Nanobody substitutions against an Icd-like protein

The target is the host cell division inhibitor Icd-like protein from Enterobacterales.

Target sequence: MQDHITHPQGRNNYTWRFLAINRHDKNAKPCRLSIEAATEREARRILAPHFILSLAARLPLPEVRNA

Starting nanobody, numbered sequentially along the chain: EVQLVESGGGLVQPGGSLRLSCAASGFTSDVYVDSWVRQAPGKGLEWIGRILSGGDTDYNPSLKSLVTISRDNSKNTLYLQMNSLRAEDTATYYCARKAIIPEGDEPYEGRRSLYWGQGTTVTVSS

Predicted complex (target, then binder):
């Protein structure tokens, strides 16, 4: 089941990429996270309780993988 | 191996209440979005609501007064409380989890983002 089917909001989702540091791990190294969401605010709502975030990119949703 | 298992479905009289459970196991990420979705016989999927790993909830406005989603982290279990049930609430109820996993070069089981349970059937009838 796709994300846009499981939420009634608009279906113009993007992939949001962040550099992220886990808030609850004193020795955390930065990592990269990707999340599908309609807006940066929604993406941050999901991730910010767990990570300190720096936006790296907004990308269109990936299609079925082909060259 | 990741797994979501719904339970608590069954036959209930109109006006009754029911609590469904969704037990999660095998997930390695602490960051996720859990949803409840239902499908009435012969109908499409209807989104009920979600709870974020941070605790926030969102609900389908049409169902908001009738349902409550919660989670018990000590049991790794998601709940759907339903009240004032009517015949139109007859459906198979599914839980789903979208897990957020840091990017890497290697494939791993949690790399896929969306997992579904098998569903539990609720029938509201006299």
């Amino acid at each position: 089941m796709q994300d846009h089917i499981t939420h009634p909001q608009g279906r113009n989702n993007y992939t949001w990429r962040f550099l992220a540091i886990n808030r609850h791990d004193k020795n955390a190294k930065p990592c990269r996270l990707s999340i599908e969401a309609a807006t940066e605010r929604e993406a941050r709502r999901i991730l910010a309780p767990h990570f300190i975030l720096s936006l790296a990119a907004r990308l269109p949703l990936p299609e079925v993988r082909n060259a | 191996e990741v797994q979501l298992v719904e339970s608590g479905g069954g036959l209930v009289q109109p006006g009754g209440s029911l609590r469904l459970s969704c037990a999660a196991s095998g997930f390695t990420s602490d960051v996720y979005v859990d949803s409840w979705v239902r499908q009435a016989p012969g109908k499409g999927l209807e989104w009920i609501g979600r709870i974020l790993s941070g605790g926030d909830t969102d609900y389908n406005p049409s169902l908001k007064s009738l349902v409550t989603i919660s989670r018990d982290n000590s049991k790794n279990t998601l709940y759907l409380q339903m009240n004032s049930l009517r015949a139109e609430d007859t459906a198979t109820y599914y839980c789903a989890r979208k897990a957020i996993i840091p990017e890497g070069d290697e494939p791993y089981e949690g790399r896929r983002s969306l997992y579904w349970g098998q569903g539990t059937t609720v029938t509201v009838s006299s």

Every structure here, and every gain, loss or lack of change in binding, is a computational estimate rather than a measurement.

Q: What happens if the binder changes L to Y at position 52, in CDR2, and E to L at position 103, in CDR3?

A: Predicted binding is essentially unchanged, so the starting sequence remains the working design. Y52 keeps leucine's contact with target R45 and I46 and adds hydrogen bonds to target E42 and R45. However, position 103 loses its salt bridge and backbone hydrogen bond to target R32, and the pose shifts, breaking binder R50's salt bridge to target E42. Gains and losses may cancel.

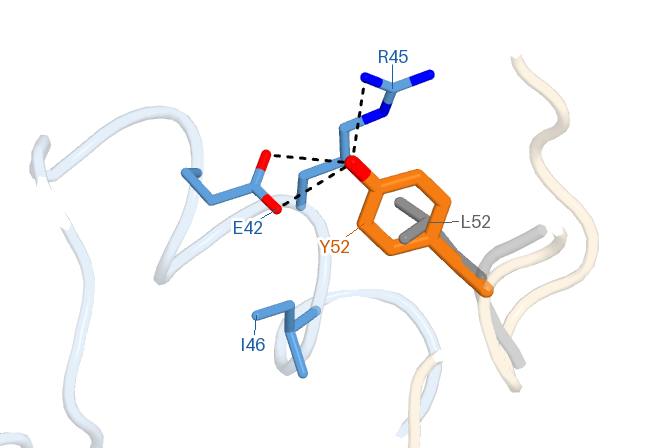
L to Y at position 52, with the old side chain gray, the new one orange, and target E42, R45 and I46 blue. Here and below, any dashes link polar atoms that lie close in one sampled model; some don't hold up in repeat predictions, and the text doesn't count them.

Q: What about reversing a CDR2 charge, with D to K at position 56?

A: This is predicted to be deleterious. Binder D56 forms a salt bridge with target R45, and lysine would put a positive charge beside that arginine. Repulsion is plausible, although the mutant cannot be placed reliably on the target.

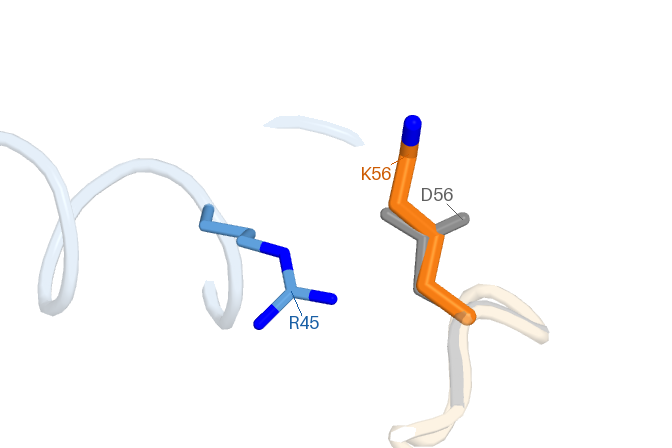
D to K at position 56, with target R45.

Q: How does CDR2 take R to K at position 50 together with L to F at position 52?

A: Predicted binding is weaker. Binder R50 normally pairs with target E42 and touches target H7, while L52 rests against target R45 and I46. The shorter lysine might not reach, or the ring might fit poorly, but with an uncertain pose and two substitutions we cannot tell.

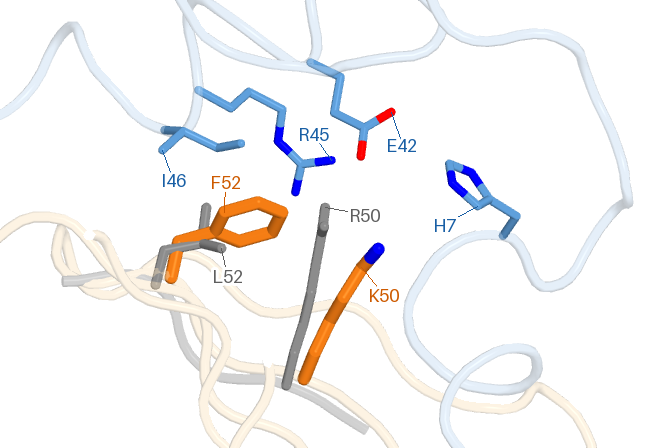
R to K at position 50 and L to F at position 52, with target H7, E42, R45 and I46.

Q: And R to H at position 50 on its own?

A: It is computed to be unfavorable, and no dependable pose emerges. Histidine is shorter than arginine and mostly uncharged, so it probably cannot sustain the salt bridge to target E42. Arginine seems to suit this spot despite the like charge of target R45 nearby.

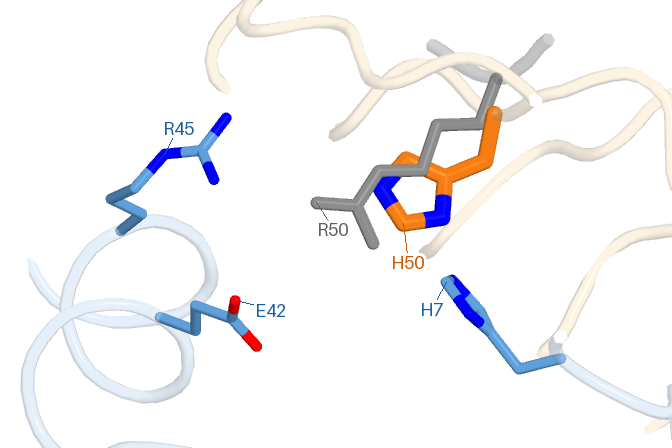
R to H at position 50, with target H7, E42 and R45.

Q: What follows from trimming L to A at position 114, in CDR3?

A: The substitution is predicted to be neutral, and it is not kept. Binder L114 only grazes target D3, and alanine makes no lasting contact, so in this pose there is apparently little to lose.

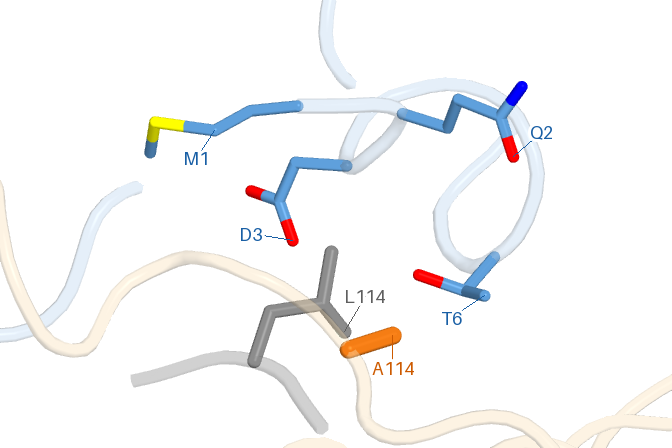
L to A at position 114, with target M1, Q2, D3 and T6.

Q: Suppose V to L at position 31, in CDR1, comes with L to D at position 114?

A: Predicted binding is greatly reduced, and the pose becomes uncertain. Binder V31 sits against the rings of target H50 and F51, where leucine may be too large. Aspartate at 114 could also be repelled by target D3, so either substitution might be responsible.

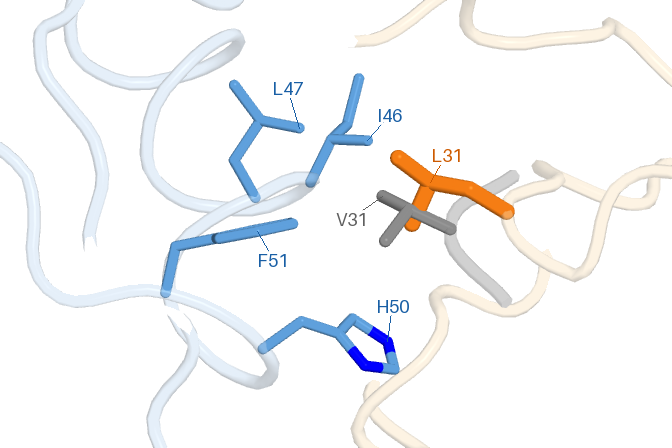
V to L at position 31, with target I46, L47, H50 and F51.

Q: What does D to Y at position 58, in CDR2, do?

A: It is predicted to be very harmful. Like D56, binder D58 forms a salt bridge with target R45. Tyrosine removes the charge and adds bulk, which likely spoils that pairing, though there is no trustworthy structure of the mutant complex to check.

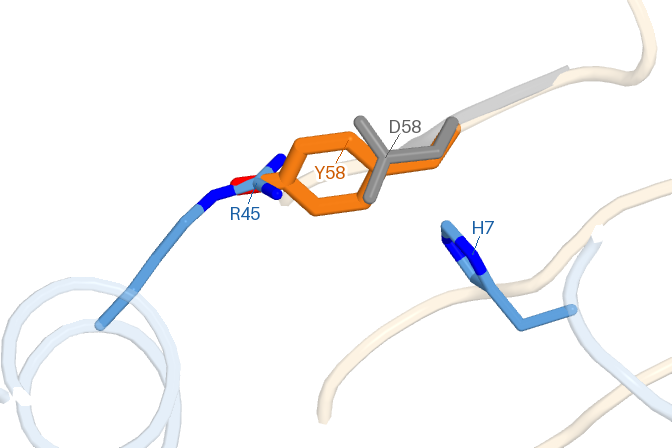
D to Y at position 58, laid onto the earlier design's pose, with target H7 and R45.

Q: How does D to W at position 56 fare?

A: Predicted binding is much weaker, with no settled pose. Tryptophan can stack against arginine in principle, but here it seems a poor replacement for a small carboxylate paired with target R45.

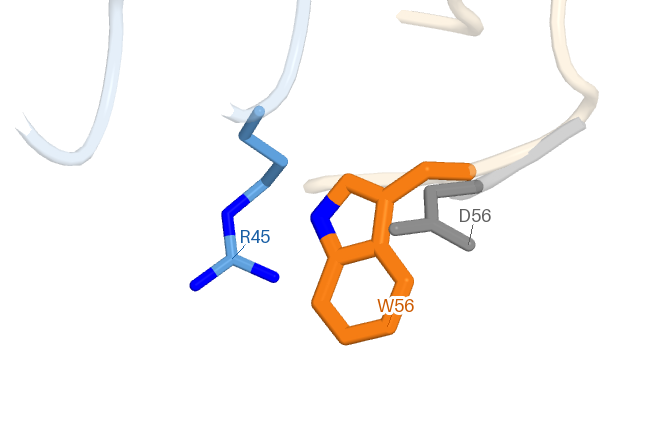
D to W at position 56, with target R45.

Q: What if CDR1 changes V to S at position 31?

A: The mutant is computed to be unfavorable, and its placement is unclear. Small, polar serine probably cannot supply the nonpolar surface that valine offers target H50 and F51. The working design is still the starting sequence.

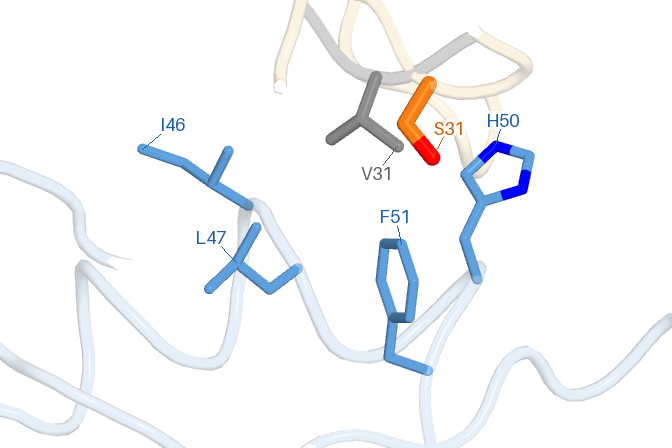
V to S at position 31, with target I46, L47, H50 and F51.

Q: What comes of pairing L to Y at position 52 with T to L at position 57, both in CDR2?

A: Predicted binding is improved, and this mutant becomes the working design. Binder Y52 again hydrogen bonds to target E42 and R45 while lying against I46. T57 only brushes target R45, and L57 has no stable contact. The pose shifts, drawing binder I100 off target I35 and binder P102 off target C31 and L33. The new hydrogen bonds may help, but neither substitution is tested alone.

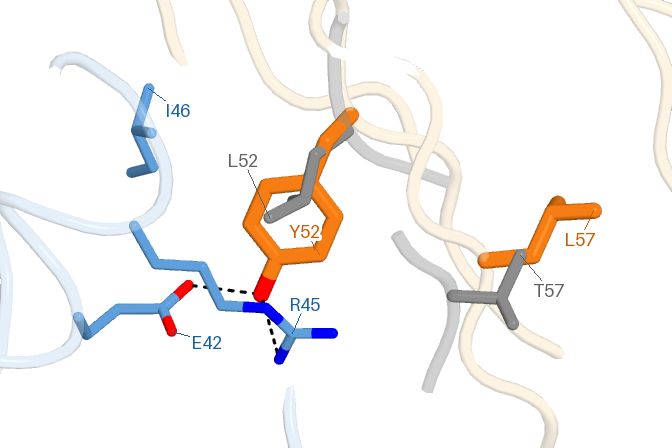
L to Y at position 52 and T to L at position 57, with target E42, R45 and I46.

Q: In CDR3, what is the effect of A to Q at position 96 with K to H at position 98?

A: The pair is predicted to be deleterious. Neither residue at 96 holds a target contact. H98 keeps lysine's contact with target I35 and its hydrogen bond to the target E36 backbone, and also reaches I46. But as the pose moves, binder V31 leaves target H50 and binder Y52 leaves target E42, losses that may outweigh the new CDR3 contacts.

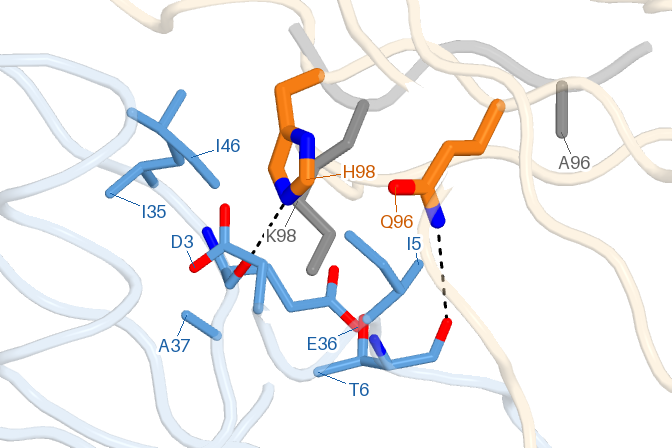
A to Q at position 96 and K to H at position 98, with target residues including I35, E36 and I46.

Q: What about D to S at position 56 alongside G to P at position 110, in CDR3?

A: This is computed to be strongly unfavorable, and the complex has no reliable arrangement. Serine lacks the charge that pairs with target R45. Binder G110 has no consistent target contact, but proline could restrict the loop's shape, so both may contribute.

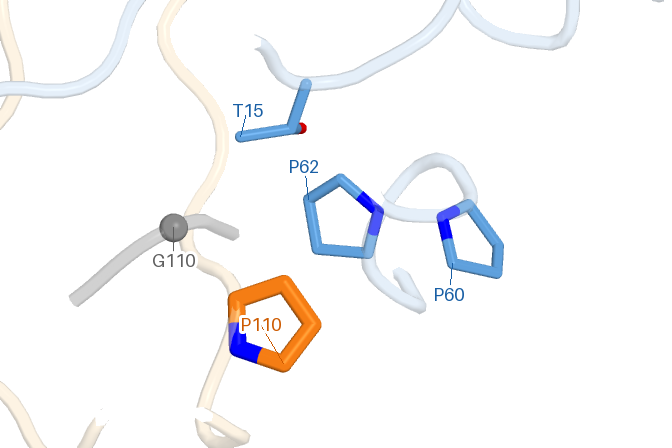
G to P at position 110, with target T15, P60 and P62.

Q: How does CDR3 respond to I to Y at position 101 and S to D at position 113?

A: Predicted binding is far weaker. In the working design, binder I101 bonds backbone to backbone with target S34, and the backbone of binder S113 bonds to target E36. Aspartate may repel that glutamate, or tyrosine may displace the loop, but the mutant's pose is too doubtful to say.

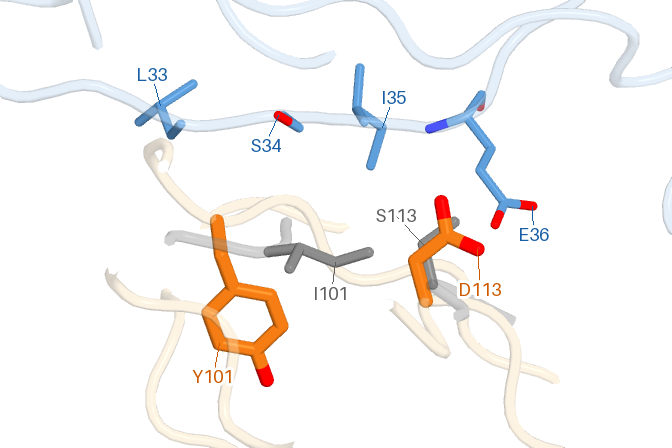
I to Y at position 101 and S to D at position 113, laid onto the earlier design's pose, with target L33, S34, I35 and E36.

Q: What happens with Y to L at position 52 and, in CDR3, E to I at position 109?

A: Together they are predicted to be beneficial, and both enter the working design. L52 gives up tyrosine's hydrogen bonds but stays against target R45 and I46. Whereas E109 has no regular partner on the target, I109 lies against target I35 and forms backbone hydrogen bonds with S34 and E36. In the shifted pose, binder P107 also pairs with the target S34 backbone. Isoleucine favors extended backbones and may encourage this strand-like pairing, though its share is not isolated.

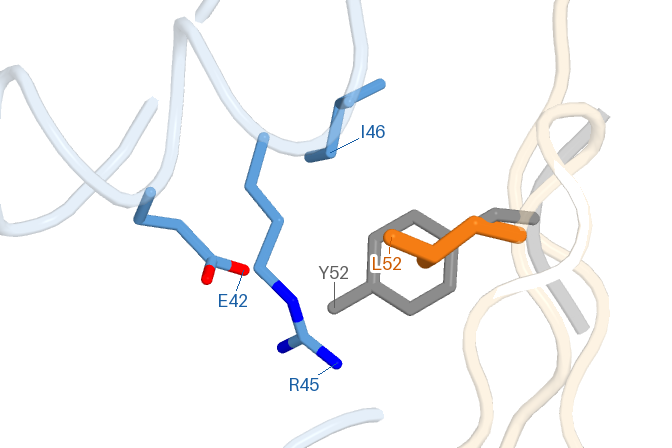
Y to L at position 52, with target E42, R45 and I46.

Q: What if G to D at position 54, in CDR2, is combined with L to A at position 114?

A: Predicted binding is reduced. Binder G54 lightly touches target P49 and H50, and D54 presses against P49. L114 now contacts target T6, which alanine does not, so its earlier neutrality may not carry over. The pose also moves, separating binder W116 from target I5. Either substitution could account for the loss.

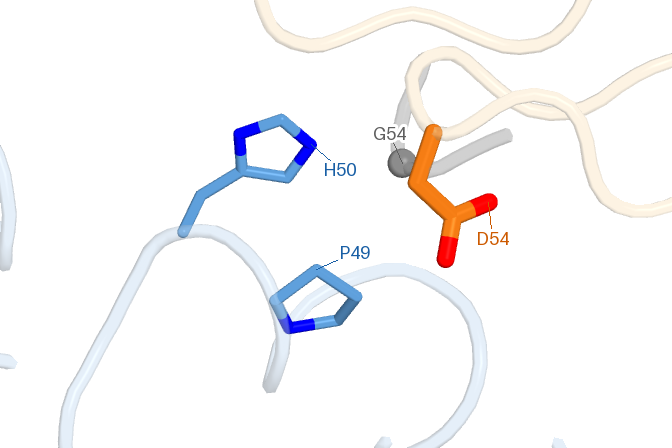
G to D at position 54, with target P49 and H50.

Q: How do two CDR2 tyrosines fare, S to Y at position 53 and D to Y at position 56?

A: They are predicted to be highly deleterious. Y53 lies against target P49 and H50 but loses serine's hydrogen bond to H50. Y56 touches target R45 without the salt bridge, and binder R112 loses its own bridge to target E36. Aromatic contact seems not to repay these polar losses.

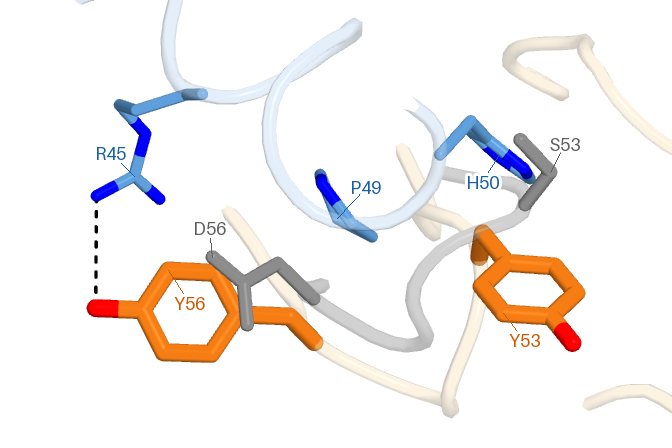
S to Y at position 53 and D to Y at position 56, with target R45, P49 and H50.

Q: What results from G to R at position 110 with R to N at position 111, in CDR3?

A: Predicted binding is sharply reduced. Binder R111 holds target E36 through a salt bridge and a backbone hydrogen bond, and neither new residue engages the target steadily. With a shift in pose, binder Y108 and R112 also lose their bonds to E36. An arginine next door apparently does not compensate.

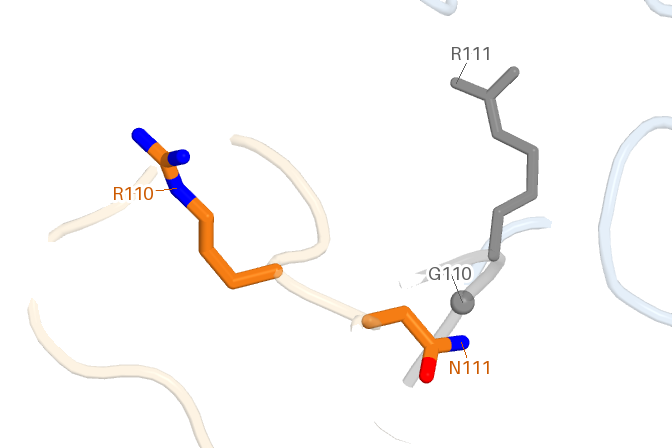
G to R at position 110 and R to N at position 111, with the old binder laid onto the new pose and no target residue near enough to draw.

Q: What does P to Y at position 107, in CDR3, do?

A: Predicted binding is stronger, and the substitution is kept. Y107 retains the backbone pairing with target S34, extends it to R32 and rests against C31, while binder E106 gains a salt bridge to target R32. Unlike proline, tyrosine has a backbone NH to donate, so the benefit may come from the main chain as well as the ring.

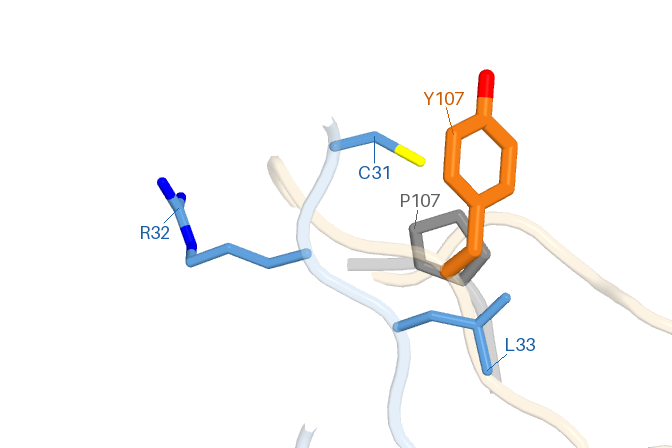
P to Y at position 107, with target C31, R32 and L33.

This mutant is the best design overall, with predicted binding far stronger than at the start and a confidently modelled interface. It carries T to L at position 57, P to Y at position 107 and E to I at position 109, with position 52 back to leucine.

Final sequence: EVQLVESGGGLVQPGGSLRLSCAASGFTSDVYVDSWVRQAPGKGLEWIGRILSGGDLDYNPSLKSLVTISRDNSKNTLYLQMNSLRAEDTATYYCARKAIIPEGDEYYIGRRSLYWGQGTTVTVSS

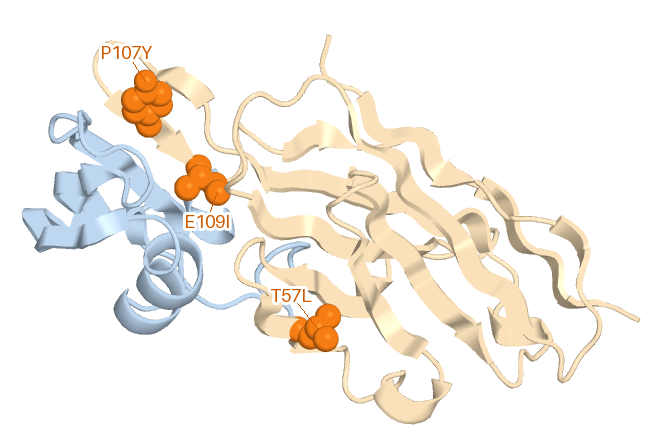
The whole final complex, with the target pale blue, the binder pale orange and side chains that differ from the start as orange spheres.

What, then, does this target want? In CDR2, the predictions favor complementary charges: aspartates at 56 and 58 for target R45, and arginine at 50 for target E42. Binder S53 supplies a hydrogen bond to target H50. Nonpolar side chains sit around these, with binder V31 against target H50 and F51, and binder V33 and L52 against target I46, although tyrosine is also accommodated at 52.

In CDR3, they favor a backbone that pairs along target R32, S34 and E36, with tyrosine at 107 against target C31 and isoleucine at 109 against target I35. Charges flank this stretch, binder E106 meeting target R17 and R32, and binder R111 meeting target E36. The predictions argue against replacing either CDR2 aspartate, and against histidine at 50, serine at 31 or proline at 107. Evidence from paired substitutions also cautions against disturbing binder S53 or R111.